Researcher: This site on a GIY-YIG domain-containing protein from Caudoviricetes mixes charged and greasy side chains across helix and strand. How does a nanobody cover the greasy ones without leaving buried charges unpaired?

The target sequence: MDSDSNAGVYVLRLEHGKWYVGYSADLAHRLDRHTRGGGAAGWTRTHKVLEVYAVVRGVGKDYEREATLSLMRQCGWENVRGAGWCCEYLAHPPKALRS

The starting nanobody: QVQLQESGGGLVQAGGSLKLSCTASGLTFKYYDMGWFRQIARKKREFVASIRALSGSTNYLDSVKGRFIISRDDAKNTLYLQMNSLKPEDTAVYYCAAVLGLYPELTEETFFYWGQGTQVTVSS

Folding the sequences together gives this model.
Amino acid sequence: MDSDSNAGVYVLRLEHGKWYVGYSADLAHRLDRHTRGGGAAGWTRTHKVLEVYAVVRGVGKDYEREATLSLMRQCGWENVRGAGWCCEYLAHPPKALRS
Amino acid sequence: QVQLQESGGGLVQAGGSLKLSCTASGLTFKYYDMGWFRQIARKKREFVASIRALSGSTNYLDSVKGRFIISRDDAKNTLYLQMNSLKPEDTAVYYCAAVLGLYPELTEETFFYWGQGTQVTVSS
């Protein structure tokens, strides 16, 4: 299927200095959904997608997690979502940032 | 916490060789683009070499091409710079730098993590 042939991690630049990191087994389909604004999670509904900032093919969910944490360190944990941290509101910085 | 620690600097005569190392902790090293920069006293830091995560593609400052070799050992979380045919103008503090491997261009402004630097002095 198309989803299995085009897998990887993507990084979206959003409004208000926000970021989203996602993984998809079908990058083309997933990115098309995000750029149309349809089916977005609360985060990408509240902060509209400005661009697909980066696409890294051939990597998995461990890269997605690393990228999410790295961007949180660079841009502030409040400004980045992905890899299981998908809620619009996080009360505390993820514990993983303390390593 | 992310730490980069350089080593291998020192005093060497022109024409000599040195090998710099940079050990990284607090990150998944294989996913990071790595670079070496150098700062000659009171001058702007300049790019020396970079090596991409995953692909291993390298890029070099023109004046060091053919003399310097950047490499990485992902199993040891270590970046290297083999410096051959050293010249007095290579005298500088050399810095290790890292950023997650997702940026299309690698400039001083792109790199996020930096080491403390190691002095290389090349005498005539």

Modeller: The structures and effects on binding here are presumably reasonable guesses from a prediction model, and none is a measurement. Numbering runs sequentially along each chain, not by an antibody scheme.

Initially, the binder's CDR1 meets the target's acidic D62 and E66. CDR3 lies across the target's helical Y63, A67, S70, R73 and Q74 and reaches strand residues Y53 and A54. Each step is compared with the template, the best design so far.

Researcher: What does L54N do in the binder's CDR2?

Modeller: It scores below the template. Leucine only grazes the target's V59, and asparagine finds no lasting partner. The binder's Y31 also loses its hydrogen bond and packing with the target's D62, so the cost may be indirect.

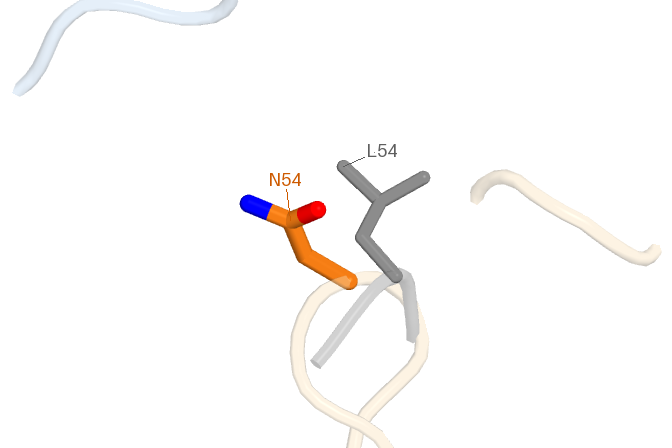
L54N, with no target residue near enough to draw; close-ups show old side chains in gray, new ones in orange and target residues in blue. Throughout, dashed lines are the polar contacts of just the one model drawn; the text follows the consensus of the predictions, so the two can differ.

Researcher: And F112G, in CDR3?

Modeller: It scores about level. The ring's contacts with the target's R73 and Q74 vanish, and the binder's T28 lets go of the target's E66. Meanwhile the binder's L100, L102 and Y103 pick up the target's E66, A67 and S70 respectively, which may compensate.

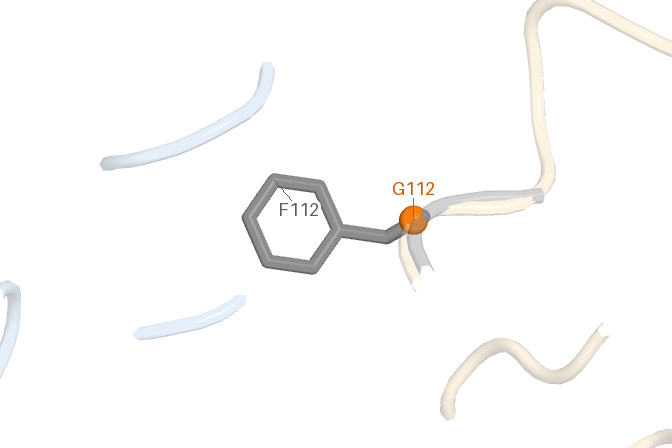
F112G, with no target residue close enough to show.

Researcher: What about Y103L in the same loop?

Modeller: That is a large predicted loss. Tyrosine rests against the target's Y53 and hydrogen-bonds to its Q74. Leucine has neither ring nor hydroxyl, and the variant cannot be placed reliably on the target.

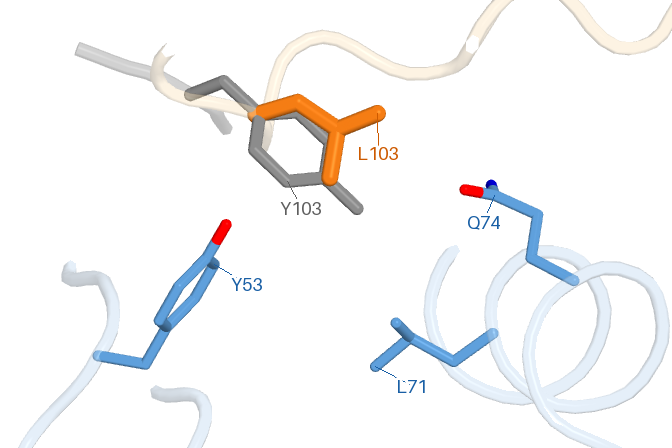
Y103L with the target's Y53, L71 and Q74.

Researcher: How does F112L compare?

Modeller: The calculation is essentially indifferent. Leucine keeps the contact with the target's R73 but drops Q74, and the other contacts rearrange as with glycine. The ring seems dispensable, so the template stays.

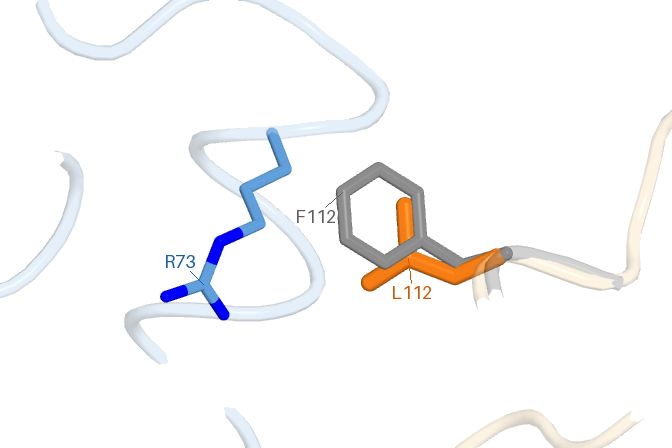
F112L beside the target's R73.

Researcher: What happens with Y103M?

Modeller: It is strongly disfavored by the calculation, and no dependable binding arrangement emerges. Methionine is flexible and greasy, but presumably cannot replace the flat face that tyrosine offers the target's Y53, or its bond to Q74.

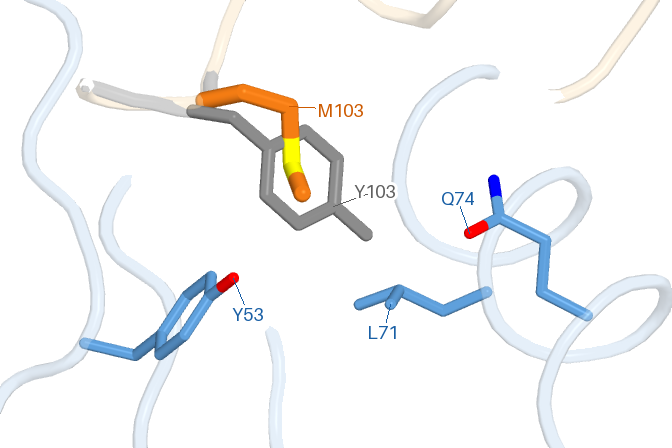
Y103M near the target's Y53, L71 and Q74.

Researcher: And Y103R?

Modeller: It scores far below the template, again with its placement uncertain. Arginine can donate hydrogen bonds, but would bring charge near the target's Y53 and L71. All three replacements remove the aromatic ring, which suggests it matters, though none separates ring from hydroxyl.

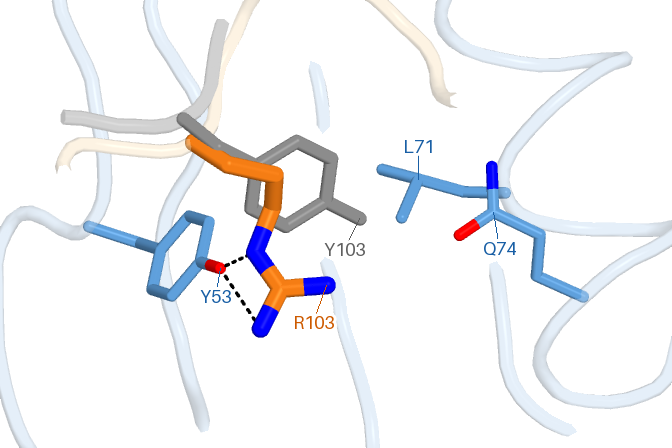
Y103R alongside the target's Y53, L71 and Q74.

Researcher: In CDR1, what comes of Y31P?

Modeller: It is predicted to diminish binding sharply. The tyrosine lies against the target's D62, Y63 and E66 and hydrogen-bonds to D62. Proline cannot span that surface and restricts the backbone. Either could explain why the prediction finds no convincing fit.

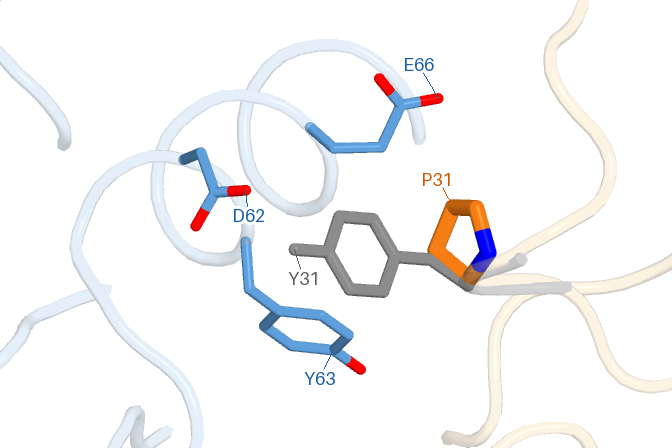
Y31P with the target's D62, Y63 and E66.

Researcher: How does L102Y fare in CDR3?

Modeller: A large predicted loss follows. Leucine nestles against the target's Y53 and A54, in a mostly nonpolar hollow between strands and helix. The variant has no trustworthy placement, perhaps because tyrosine is too long and polar for that space.

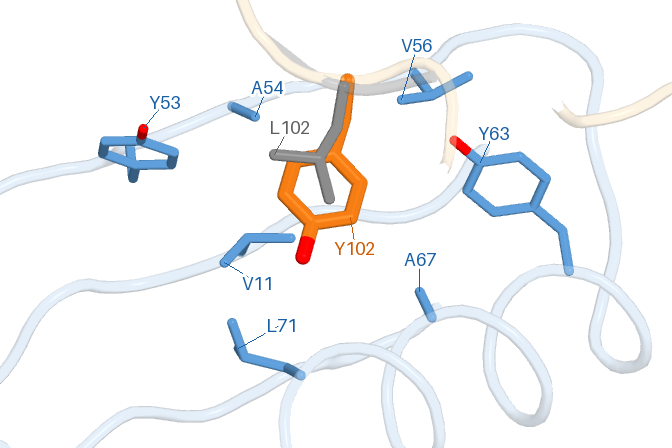
L102Y among the target's V11, Y53, A54, V56, Y63, A67 and L71.

Researcher: And Y113A, further along CDR3?

Modeller: It scores much like the template, which stays. Tyrosine merely brushes the target's R73, so alanine gives up little. Elsewhere the binder's L100 gains contact with the target's E66 as T28 loses packing there, and the binder's P104 reaches the target's Y53.

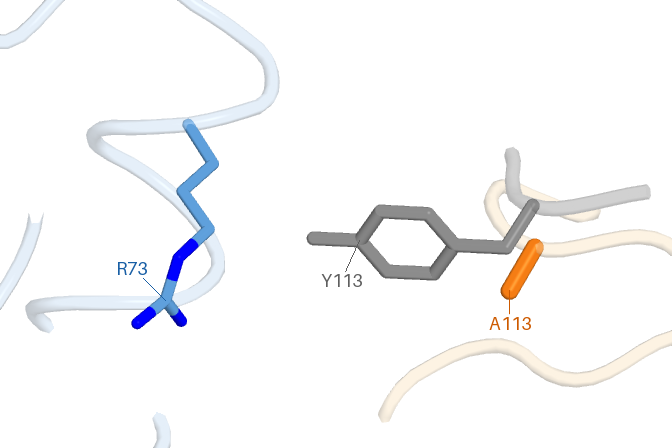
Y113A next to the target's R73.

Researcher: What does Y32I do in CDR1?

Modeller: The calculation heavily disfavors it. Tyrosine both leans on the target's E66 and hydrogen-bonds to it. Isoleucine is shorter and offers the carboxylate no donor, which may be why the binder no longer settles into a clear position.

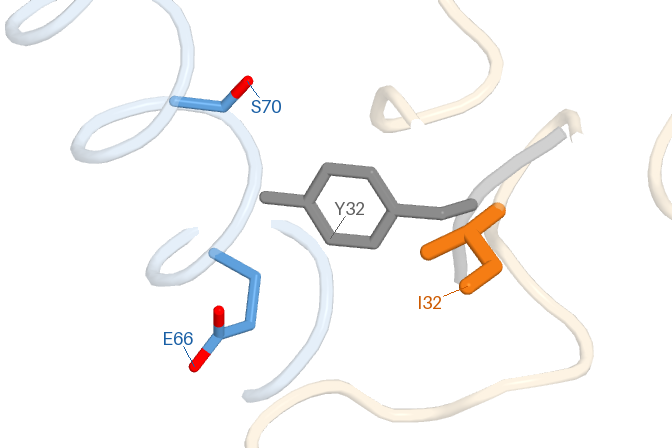
Y32I with the target's E66 and S70.

Researcher: What about V99T, in CDR3?

Modeller: It scores far below the template and cannot be docked with confidence. Valine has only a glancing contact with the target's Q74, so the contacts don't explain this. Possibly it supports the loop's shape in a way the more polar threonine cannot.

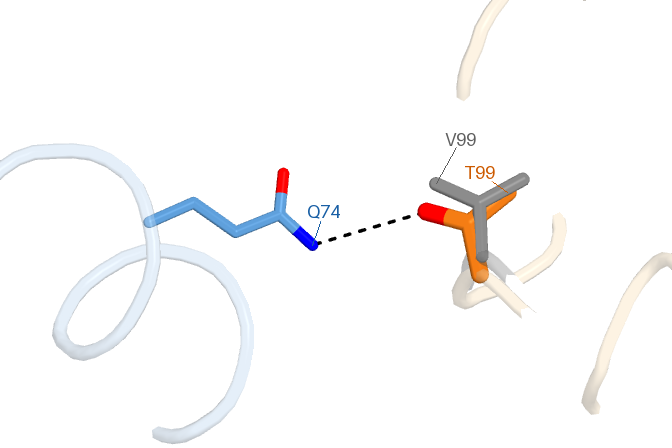
V99T near the target's Q74.

Researcher: And T28V, in CDR1?

Modeller: That is a predicted gain, and it becomes the template. Valine gives up threonine's side-chain hydrogen bond to the target's E66 but keeps the backbone bond and the packing. The binder's framework residue V2 also gains contact with the target's R73. Since the binder's Y32 also bonds to E66, the hydroxyl may be redundant, while valine's similar shape preserves the fit.

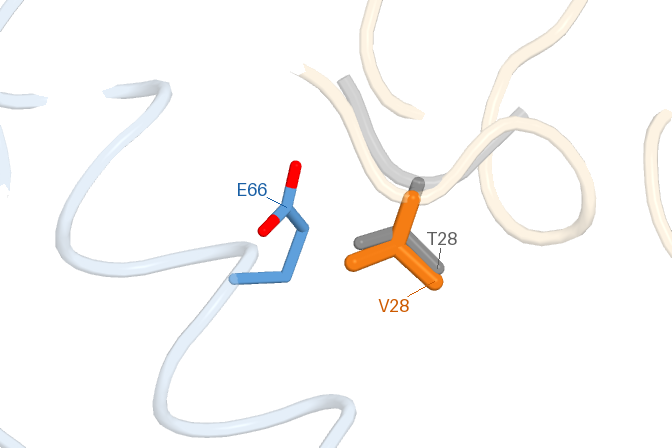
T28V beside the target's E66.

Researcher: What does G101S do in CDR3 of that template?

Modeller: It is predicted to boost binding, and is carried forward with T28V. The backbone hydrogen bond to the target's Y63 persists, while the binder's L102 trades the target's Y53 for V11. Serine adds no contact of its own, so I infer that a small side chain steadies the loop or reseats its neighbor.

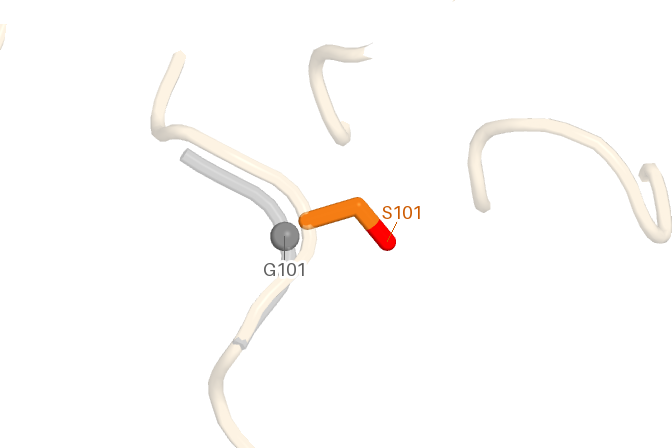
G101S, with no target residue within drawing range.

Researcher: And S101I?

Modeller: It is a large predicted loss. Isoleucine presses against the target's Y63, but the backbone hydrogen bond disappears, and the binder's Y31 loses contact with the target's E66. A bulky, branched side chain probably blocks the close approach that glycine and serine allow.

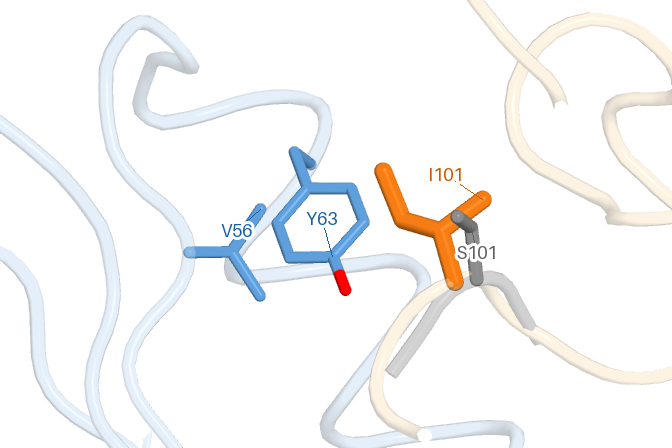
S101I with the target's V56 and Y63.

Researcher: How does Y31Q turn out?

Modeller: It scores below the template. Glutamine retains only the target's Y63, and the binder shifts. Its V28 leaves the target's E66 and its V2 leaves R73. New CDR3 contacts with the target's A67, S70 and Y53 apparently don't make up for that.

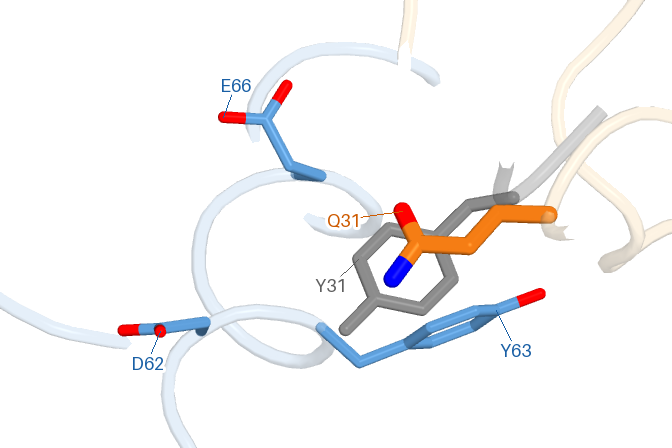
Y31Q near the target's D62, Y63 and E66.

Researcher: And Y31F?

Modeller: There is no appreciable predicted change, so tyrosine stays. Phenylalanine loses the hydrogen bond to the target's D62 yet still covers D62, Y63 and E66. Set beside proline and glutamine, this suggests that the ring matters more than the hydroxyl.

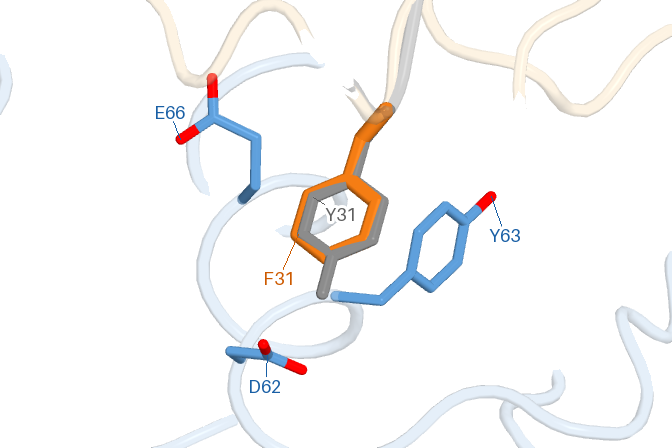
Y31F alongside the target's D62, Y63 and E66.

Researcher: Which design comes out best overall?

Modeller: T28V/G101S scores far above the starting nanobody, with moderate confidence in its predicted interface.

Its sequence: QVQLQESGGGLVQAGGSLKLSCTASGLVFKYYDMGWFRQIARKKREFVASIRALSGSTNYLDSVKGRFIISRDDAKNTLYLQMNSLKPEDTAVYYCAAVLSLYPELTEETFFYWGQGTQVTVSS

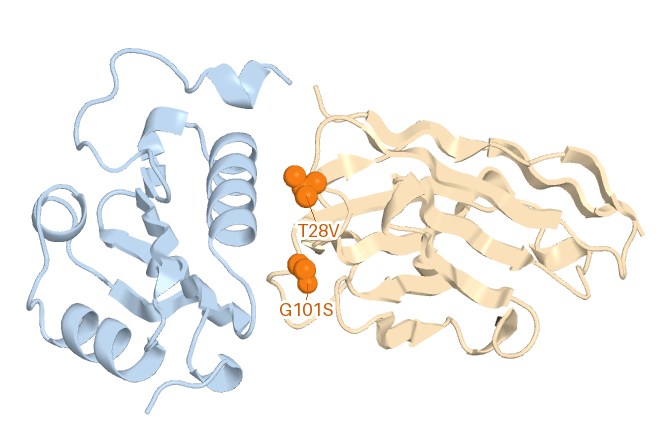
The whole final complex, with the target pale blue, the binder pale orange and the side chains changed from the start as orange spheres.

Researcher: So what does this target want from a binder?

Modeller: In CDR1, the predictions favor an aromatic ring at binder position 31 over the target's D62, Y63 and E66. They also favor tyrosine at 32 and valine at 28, which meet E66 through a side-chain and a backbone hydrogen bond respectively.

In CDR3, they favor a small residue at 101, serine over glycine, with its backbone bonded to the target's Y63. Leucine at 102 suits the target's V11 and A54, and tyrosine at 103 suits its Y53, even though the bond to Q74 is absent from the final design. The binder's L100 lies along the target's helix but is untested.

Binder positions 112 and 113, near the target's R73, tolerate smaller side chains without a predicted gain. The calculations argue against removing the rings at 31, 32 or 103, adding much bulk at 101 or 102, and making V99 or L54 polar, even though those last two hardly meet the target.